The target is the multi-ubiquitin domain-containing protein from Alphaproteobacteria, possibly just one domain of it, and the binder is a 93-residue minibinder.

Target sequence: MGEGLHVFVNRRRFDGAHGILPRMTGESLAALLGVPADNAVVEIATEAGDWREIGMSDIVDLQTGMQVLVTRQFVMGGRGDREAAR

Starting binder sequence: ETVRFKTNREAFDYMRDAVRKGEKLKPDARVFVGKDGKPITITAPAGVFVAVRSEDGADIYVYPPSDTPTEYEVDPEETDTTYNIYVYPAAPQ

Predicted complex (target, then binder):
């Protein structure tokens, strides 16, 4: 019964049409935003307002209104090697 | 009251935390990335952190300050979306 279920991923609404199911792995949640498992950080907002990280193989029981955050792992963008023209 | 950073990690965490809490940060520039995924070129003055974040918040790049104006080339991971560019001064010391 996933059709009425919706969650917010990076504050965007996702439902069954996007592939939301009542039980999803961290990897499957990351895939909603196209982030591969080896580069994803998935977090879920708790009732207290804190965020809890979910492992890629961990299963989350989703409920309507849950907030999920998906980001790529921290990557140093590094300094650009080219100087800007003045 | 200006937001300032000492490290790339601080800047990255600030960008991510804003997504967590739904804070709408005002970007200094916006760039649309089409289906071809062309790199984003950013020219930044010396002494600033540059943060680049996809509209959905999942793709975040941060560049530390340089002693000279610097050109960055960002290879976006998302397409058909806007990337927002934010510029912040470095904290003293």
């Amino acid at each position: 019964m996933g059709e009425g279920l919706h969650v917010f991923v990076n504050r965007r609404r996702f439902d069954g049409a996007h592939g939301i199911l009542p039980r999803m792995t961290g990897e499957s949640l990351a895939a909603l935003l196209g982030v591969p498992a080896d580069n994803a950080v998935v977090e879920i907002a708790t009732e207290a307002g804190d965020w809890r990280e979910i492992g890629m193989s961990d299963i989350v029981d989703l409920q309507t209104g849950m907030q999920v955050l998906v980001t790529r792992q921290f990557v140093m963008g590094g300094r650009g090697d080219r100087e800007a023209a003045r | 009251e200006t937001v300032r950073f000492k490290t790339n990690r601080e800047a990255f965490d600030y960008m991510r935390d804003a997504v967590r809490k739904g804070e709408k940060l005002k970007p200094d520039a916006r760039v649309f990335v089409g289906k071809d995924g062309k790199p984003i070129t950013i020219t930044a003055p010396a002494g600033v952190f540059v943060a680049v974040r996809s509209e959905d918040g999942a793709d975040i790049y941060v560049y530390p300050p340089s002693d000279t104006p610097t050109e960055y080339e960002v290879d976006p991971e998302e397409t058909d979306t806007t990337y927002n560019i934010y510029v912040y001064p470095a904290a003293p010391q």

Every structure and every binding outcome discussed here is computed, judged from predicted models of the interface, and none has been measured.

Trial 1 takes the starting design as the parent and makes a single replacement, F12L. Position 12 lies in the binder's first helix, where the phenylalanine ring packs against F74 of the target, itself an aromatic residue in a loop. Leucine keeps the position greasy but removes the ring. Modeling suggests that, upon F12L, the binder loses affinity for the target. The complex no longer settles into a confident arrangement, so no contacts can be read for L12. The likely reason is that leucine, smaller and not aromatic, is a poorer partner for F74. The parent stays as it was.

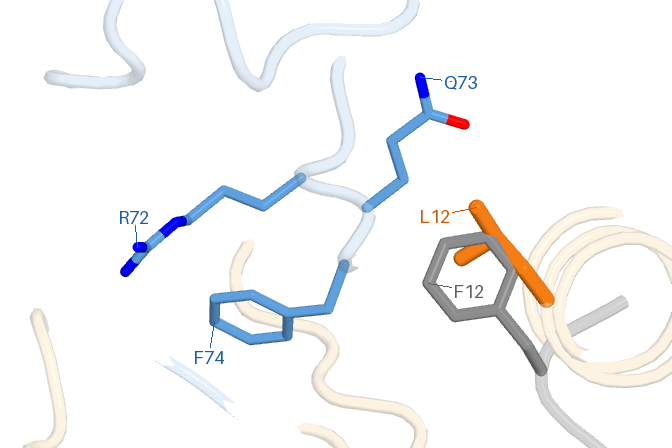
Close-up of F12L, with the old side chain in gray, the new one in orange and the target's R72, Q73 and F74 in blue. Only one of the repeated predictions is pictured each time, with dashes for its possible hydrogen bonds; a bond that most other predictions lack is treated as absent in the text.

Trial 2 returns to the same parent and makes the replacement Y72F. Position 72 is in the binder's fifth strand, and its tyrosine only grazes R79 of the target. The replacement removes one hydroxyl group and leaves the aromatic ring. Following Y72F, the binder–target complex shows essentially unchanged binding in the predictions. F72 now packs on R79, a fuller contact than the tyrosine made, yet this brings no clear gain. Since the ring survives, the hydroxyl is probably of little importance here. The parent is kept.

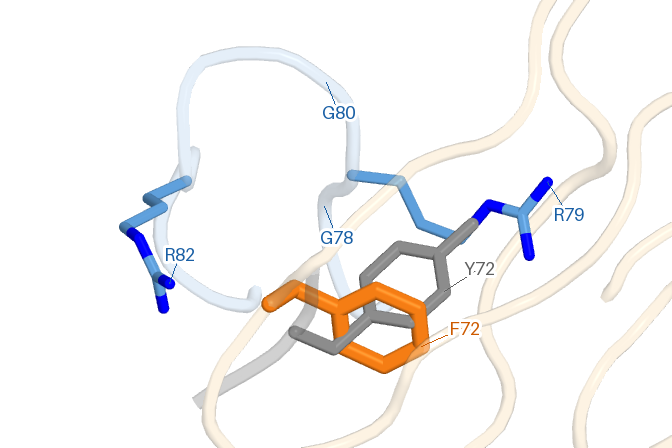
Close-up of Y72F with the target's G78, R79, G80 and R82.

Trial 3 makes the replacement R16L, one helical turn along from position 12. In the parent, R16 packs on L69 and T71, two residues on a strand of the target. Leucine is shorter and carries no charge, though it might seem a natural neighbor for L69. The R16L variant of this binder is predicted to be weaker than the parent. With leucine in place, the model gives no reliable placement of the partners, so its contacts cannot be listed. An arginine packs with its long side chain as well as carrying a charge, and leucine probably cannot cover the same surface. The parent remains in use.

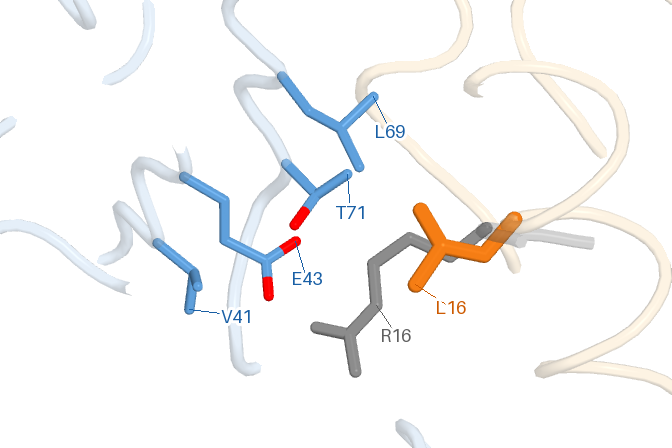
Close-up of R16L with the target's V41, E43, L69 and T71.

Trial 4 moves away from the helix to a loop, with the replacement P65D. The proline at position 65 has no steady contact with the target. The replacement exchanges a rigid, nonpolar residue for a flexible, negatively charged one. Once P65D is made, the interaction with the target is, by prediction, severely undermined. The modeled complex loses its confident arrangement altogether. Because P65 was not touching the target, the contacts do not explain the loss; an effect on the binder's own loop is possible but not shown. The parent is unchanged.

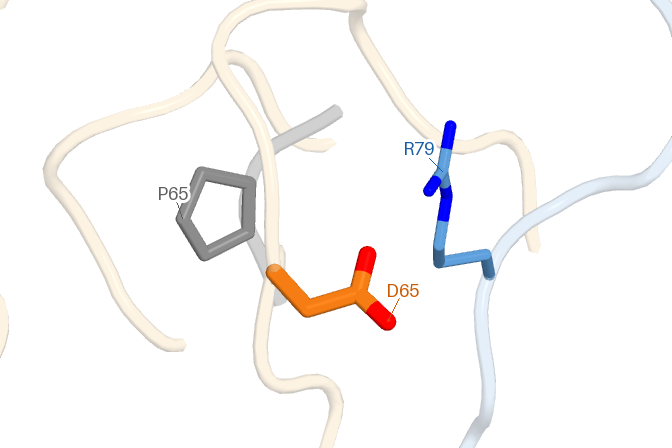
Close-up of P65D, the variant laid onto the parent's pose, with the target's R79.

Trial 5 makes the replacement T70V in the binder's fifth strand. T70 has no steady target contact. Valine is close to threonine in size and shape, but has a methyl group where threonine has a hydroxyl. As a variant of the parent, T70V is predicted to be an equally effective binder of the target. V70 does no more than brush R79 and E83. A change of similar size at a position with so little contact has little to disturb, which fits the flat result. The parent carries on.

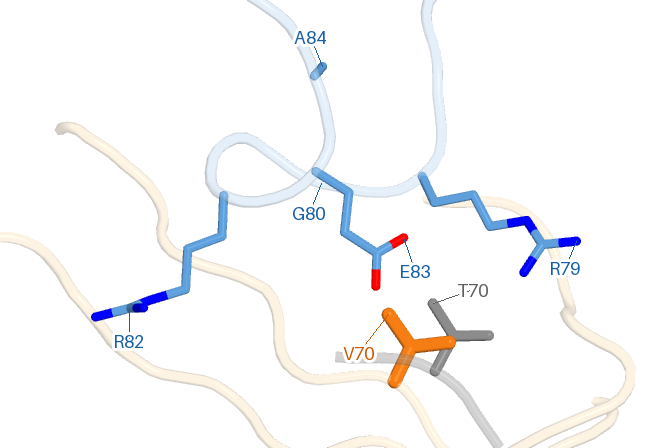
Close-up of T70V with the target's R79, G80, R82, E83 and A84.

Trial 6 makes three replacements together, N8F/D59N/T68F. N8, near the start of the first helix, packs on F74 and M76 of the target. D59, in the fourth strand, packs on R72 and forms a salt bridge with it. T68, in a loop, has no steady contact. Two positions therefore become large and aromatic, while the third keeps its approximate size but loses its negative charge. Modeling suggests that, upon N8F/D59N/T68F, the binder loses a great deal of affinity for the target. No trustworthy arrangement of the complex emerges. Asparagine cannot form the salt bridge that D59 makes with R72, which may contribute, but with three changes made at once the blame cannot be assigned. The parent stays.

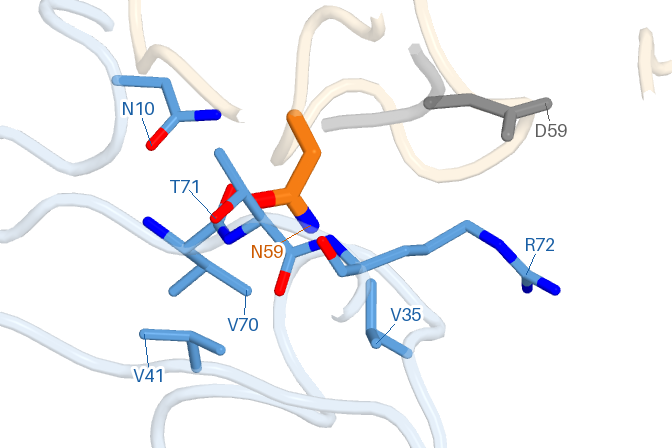
Close-up of D59N, the variant laid onto the parent's pose, with the target's N10, V35, V41, V70, T71 and R72.

Trial 7 goes back to position 12 with the replacement F12R. As before, the parent's F12 packs on F74. Arginine is long, flexible and positively charged, a sharper change in character than leucine was. Following F12R, the binder–target complex shows about the same binding in the predictions. R12 makes a hydrogen bond to the backbone of R72 and packs on V75. Nearby, R16 gains a hydrogen bond to T71, while R9 gives up its packing on F74. The new polar contacts probably compensate for the lost ring, something leucine had no means of doing. The parent is not replaced.

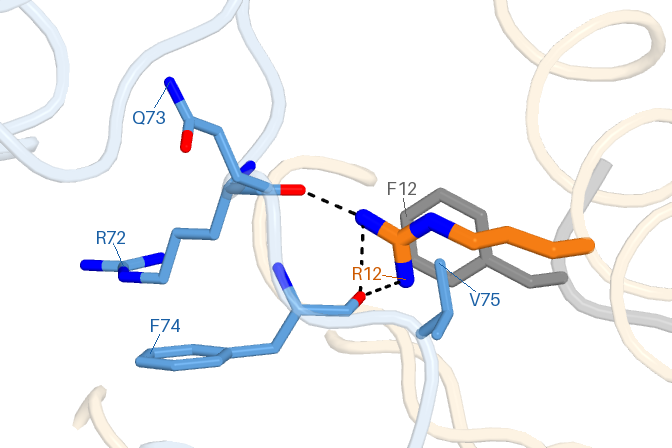
Close-up of F12R with the target's R72, Q73, F74 and V75.

Trial 8 returns to position 70 with the replacement T70Q. The threonine still has no steady contact with the target, and glutamine offers a longer polar side chain. The T70Q variant of this binder is predicted to be no different from the parent in binding. Q70 itself finds no steady contact either. Elsewhere, D75 now packs on R82 and forms a salt bridge with it, but this extra contact brings no visible benefit. Together with T70V, the result suggests that this position tolerates modest changes, polar or nonpolar. The parent is retained.

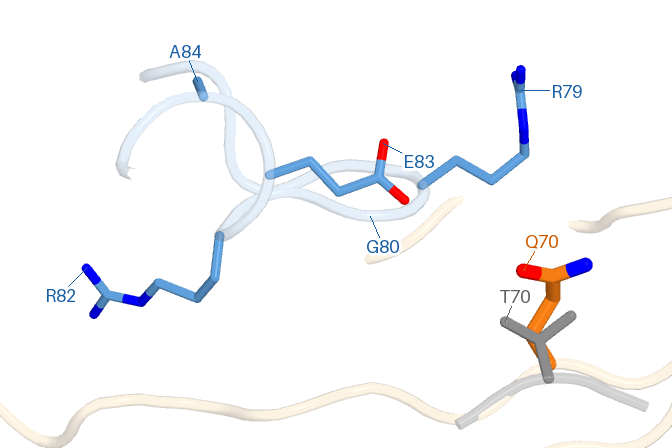
Close-up of T70Q with the target's R79, G80, R82, E83 and A84.

Trial 9 makes the replacement R20Y, late in the first helix. R20 is a busy residue: it forms a salt bridge with E43 of the target and packs on W51 and L69. Tyrosine could in principle stack against the tryptophan, but it has no positive charge to offer E43. Once R20Y is made, the interaction with the target is predicted to be undermined. The model no longer commits to one arrangement, so any stacking by Y20 cannot be confirmed. Loss of the charge pairing with E43 is the most plausible cause. The parent stands.

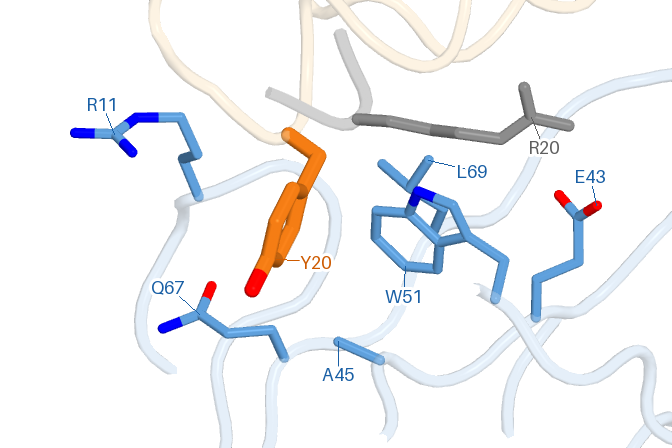
Close-up of R20Y with the target's R11, E43, A45, W51, Q67 and L69.

Trial 10 tries position 12 once more, with the replacement F12H. The starting residue is again F12, packed on F74. Histidine also has an aromatic ring, but a smaller and more polar one. As a variant of the parent, F12H is predicted to be a stronger binder of the target. The contacts give no account of why: H12 shows no steady contact with the target, and Y63 loses its packing on G78. This is a useful caution, because a predicted gain need not come with a longer list of contacts. F12H is carried forward, and the design containing it becomes the new parent.

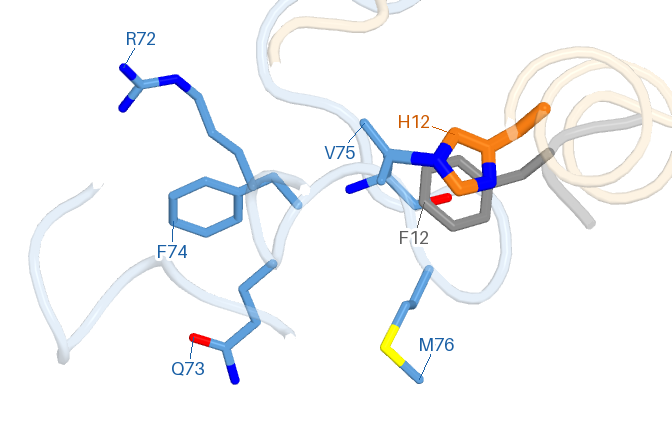
Close-up of F12H with the target's R72, Q73, F74, V75 and M76.

Trial 11 starts from the parent with H12 and makes the replacement G22Y. G22 sits in the loop just after the first helix and only skims R11 of the target. Glycine has no side chain beyond a hydrogen, so tyrosine adds a great deal of bulk. Modeling suggests that, upon G22Y, the binder loses much of its affinity for the target. The confident arrangement is gone. The likely reason is size: a large ring is forced into a spot occupied by the smallest residue, close to the target. The parent with H12 remains.

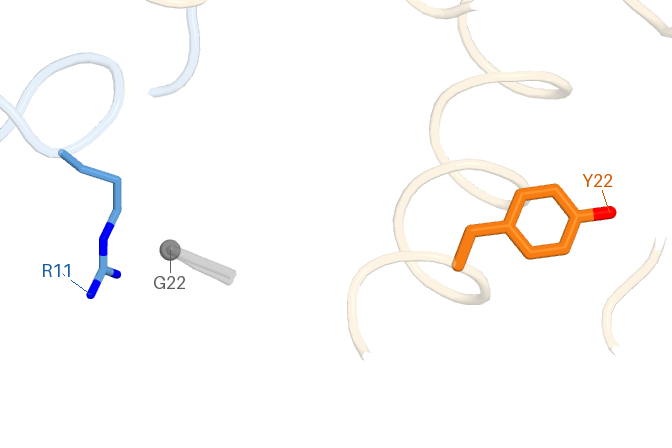
Close-up of G22Y, the variant laid onto the parent's pose, with the target's R11.

Trial 12 makes the replacement E73A in the fifth strand. E73 makes only a slight contact with R82 of the target. Alanine removes both the negative charge and most of the side chain. Following E73A, the binder–target complex shows severely impaired binding in the predictions. No dependable placement remains from which to read contacts. The loss of a negative charge near an arginine may matter, although such a faint contact hardly accounts for so large an effect. The parent is unchanged.

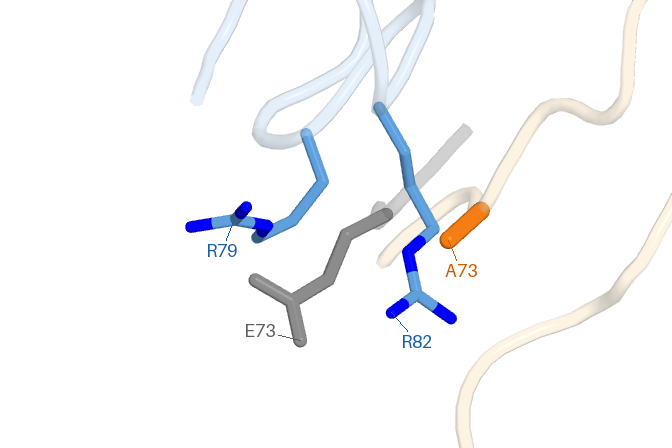
Close-up of E73A with the target's R79 and R82.

Trial 13 returns to position 72 with the replacement Y72E. In the current parent, Y72 has no steady contact with the target. Glutamate exchanges a large aromatic ring for a smaller, negatively charged side chain. The Y72E variant of this binder is predicted to be far weaker than the parent. The modeled complex falls apart into uncertainty. Y72F kept the ring and held its ground, so the ring, rather than the hydroxyl, is probably what this position needs, perhaps for the binder's own sake. The parent is kept.

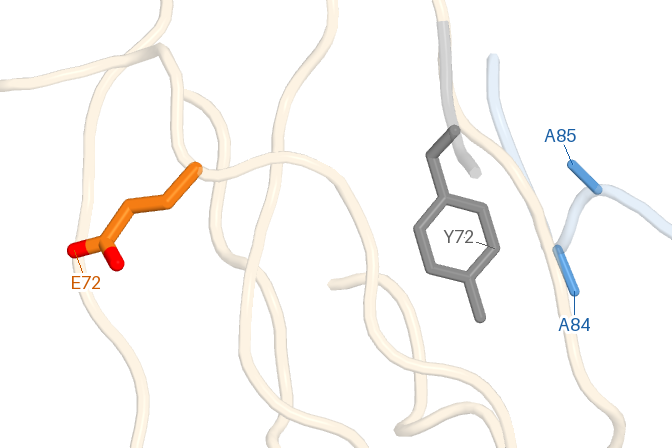
Close-up of Y72E, the variant laid onto the parent's pose, with the target's A84 and A85.

Trial 14 makes the replacement E78Q. E78 is in a loop near the binder's far end and has no steady contact with the target. Glutamine is nearly the same size but neutral. Once E78Q is made, the interaction with the target is predicted to be undermined. Q78 makes only marginal contact with R72, and nothing else in the contacts explains the loss. The parent with H12 continues.

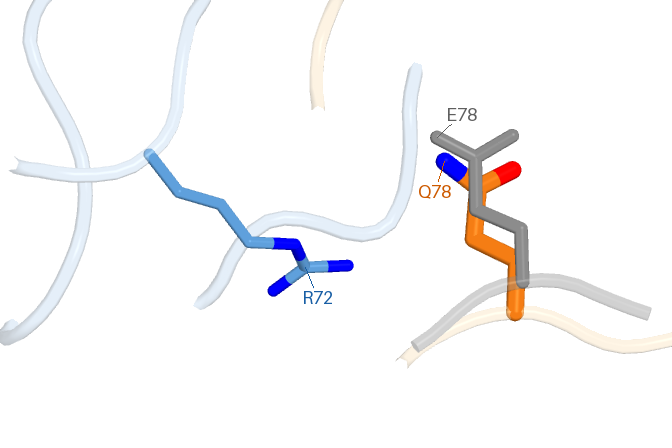
Close-up of E78Q with the target's R72.

Trial 15 stays at the same position with the replacement E78K. The parent's E78 is still without a steady contact. Lysine reverses the charge and has a longer reach. As a variant of the parent, E78K is predicted to be a stronger binder of the target. K78 forms a hydrogen bond to the backbone of L33, even though its positive charge lies close to that of R72. The binder also shifts on the target, and other contacts appear: N8 packs on M76, A58 on L33, and Y61 on G78. The new hydrogen bond, which glutamine did not make, is a reasonable part of the explanation, and the shift may be another. E78K is carried forward, so the parent now has H12 and K78.

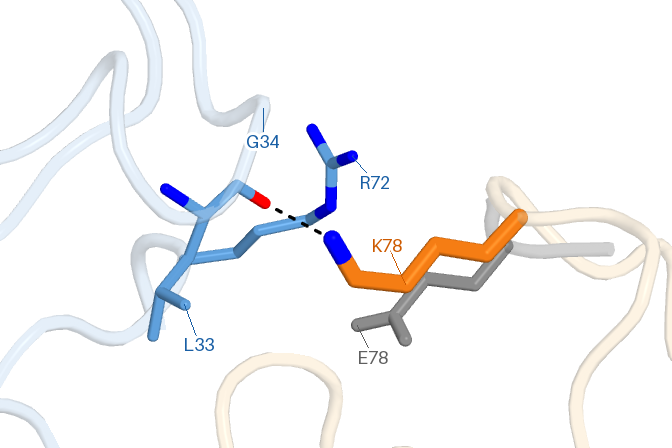
Close-up of E78K with the target's L33, G34 and R72.

Trial 16 tests position 20 again in this new parent, with the replacement R20F. R20 now makes a backbone hydrogen bond to R11 as well as its salt bridge with E43 and its packing on W51 and L69. Phenylalanine keeps a large side chain but has no charge. Modeling suggests that, upon R20F, the binder loses a great deal of affinity for the target. This time the contacts can be read. F20 keeps the backbone hydrogen bond to R11 and packs on A45 and W51, but the salt bridge with E43 is gone. E73 gains a salt bridge with R82, and Y61 loses G78. Aromatic packing on W51 evidently does not make up for the change, and the missing charge is the likely reason, as with R20Y. The parent stays.

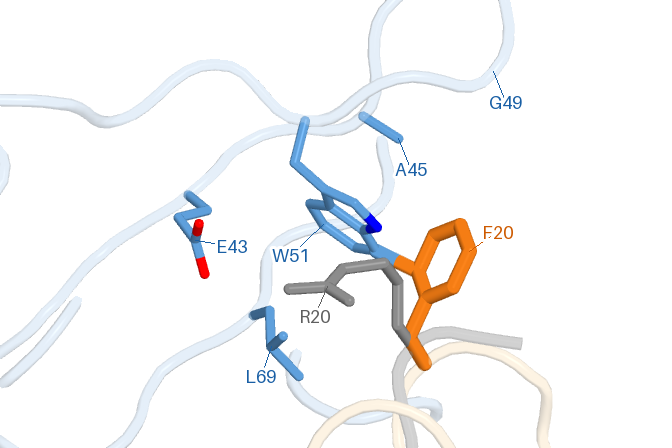
Close-up of R20F with the target's E43, A45, G49, W51 and L69.

Trial 17 makes three replacements in the first helix, N8Q/H12F/K21M. N8 packs on F74 and M76. H12, in the shifted arrangement, packs on F74. K21 merely grazes R11. The set lengthens a polar side chain, restores the original phenylalanine at position 12, and turns a charged residue into a greasy one. Following N8Q/H12F/K21M, the binder–target complex shows improved binding in the predictions. Q8 keeps its packing on F74 and M76 and adds a hydrogen bond to the backbone of G77. F12 packs on Q73 and F74, and M21 packs on W51. There are losses too: Y61 releases G78, V62 its backbone pairing with G77, and Y63 its packing on G77. Greater nonpolar contact with F74 and W51 plausibly helps, but the three changes cannot be credited separately. All three are carried forward, giving a parent with Q8, F12, M21 and K78.

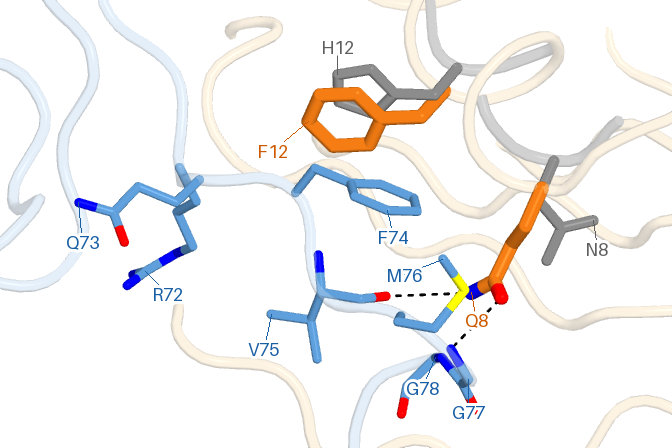
Close-up of N8Q and H12F with the target's R72, Q73, F74, V75, M76, G77 and G78.

Trial 18 makes the replacements R20F/A58Q/Y72V. R20 has the same contacts as before, with R11, E43, W51 and L69. A58, in a loop, packs on L33 and pairs backbone to backbone with R72. Y72 has no steady contact. The R20F/A58Q/Y72V variant of this binder is predicted to be far weaker than the parent. No confident arrangement survives. R20F alone was already very costly in the previous parent, so the loss of its charge probably contributes; what A58Q and Y72V add cannot be told. The parent is retained.

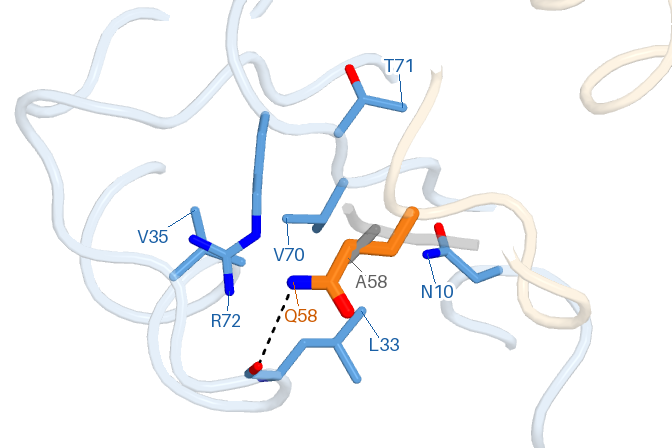
Close-up of A58Q with the target's N10, L33, V35, V70, T71 and R72.

Trial 19 makes the replacements E71D/E73Y/D75S. Positions 71 and 73 are in the fifth strand and position 75 is in the loop that follows; none has a steady contact in the parent. The set shortens one acid and removes two others. Once E71D/E73Y/D75S is made, the interaction with the target is, by prediction, severely undermined. The binder shifts on the target. Y73 packs on R82 and E83, D71 lightly touches E83 and R86, and S75 finds no steady contact. New packing thus accompanies a worse result. Two fewer negative charges near the target's arginines may be part of the reason, but the three changes are not separated. The parent from trial 17 stands.

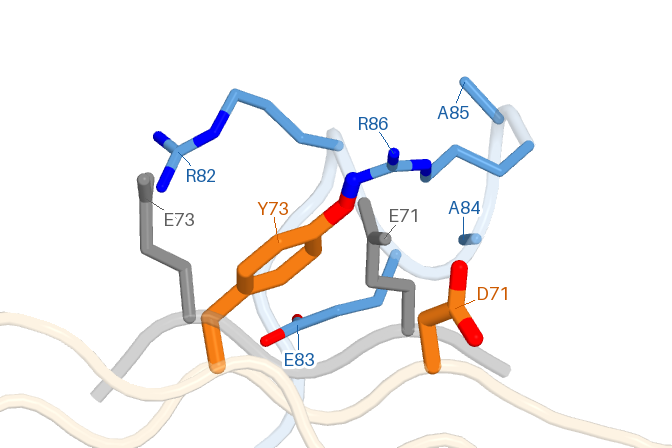
Close-up of E73Y and E71D with the target's R82, E83, A84, A85 and R86.

The best design overall is therefore the one from trial 17. It differs from the starting design by N8Q, K21M and E78K, since position 12 has returned to phenylalanine, and its predicted advantage over the start is large.

Final binder sequence: ETVRFKTQREAFDYMRDAVRMGEKLKPDARVFVGKDGKPITITAPAGVFVAVRSEDGADIYVYPPSDTPTEYEVDPEKTDTTYNIYVYPAAPQ

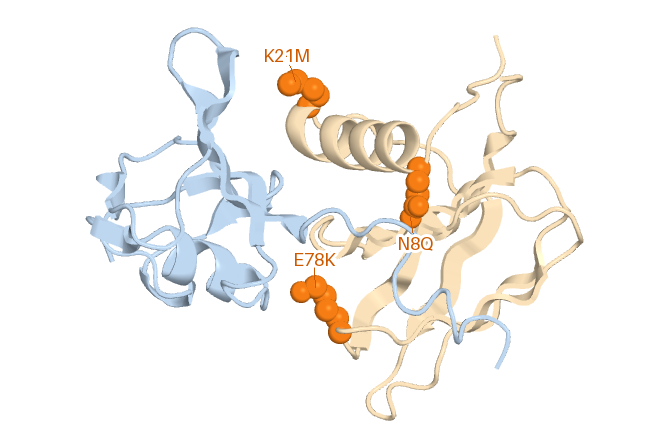
The whole final complex, with the target in pale blue, the binder in pale orange and the side chains that differ from the start shown as orange spheres.

What the predictions favor for this target is a binder whose first helix carries much of the interface. Position 20 calls for arginine, to pair with the target's E43 while packing on W51 and L69; both aromatic replacements tried alone there do worse. Position 16 also favors a long arginine over leucine, against L69 and T71. Position 12, facing F74, is less strict. Phenylalanine serves in the final design, histidine does better in the starting one and arginine holds level, while leucine falls short. At positions 8 and 21, glutamine and methionine suit the neighborhood of F74, M76 and W51, though they arrive together with H12F and their separate worth is unknown.

Away from the helix, position 78 favors lysine, which reaches the backbone of L33, over glutamate or glutamine. D59 forms a salt bridge with the target's R72 and is a sensible residue to keep, although its loss is tested only alongside other changes. In the fifth strand, position 72 accepts tyrosine or phenylalanine but not glutamate, and E73 is best left alone, since alanine is costly and tyrosine fails as part of a set. Position 70 is tolerant.

The things to avoid are giving up the charge at position 20, placing bulk at G22, and disturbing P65, even though that proline touches nothing on the target. That last case, like F12H, shows the limit of reading contacts alone: they suggest where to look, but do not always say why a predicted outcome goes the way it does.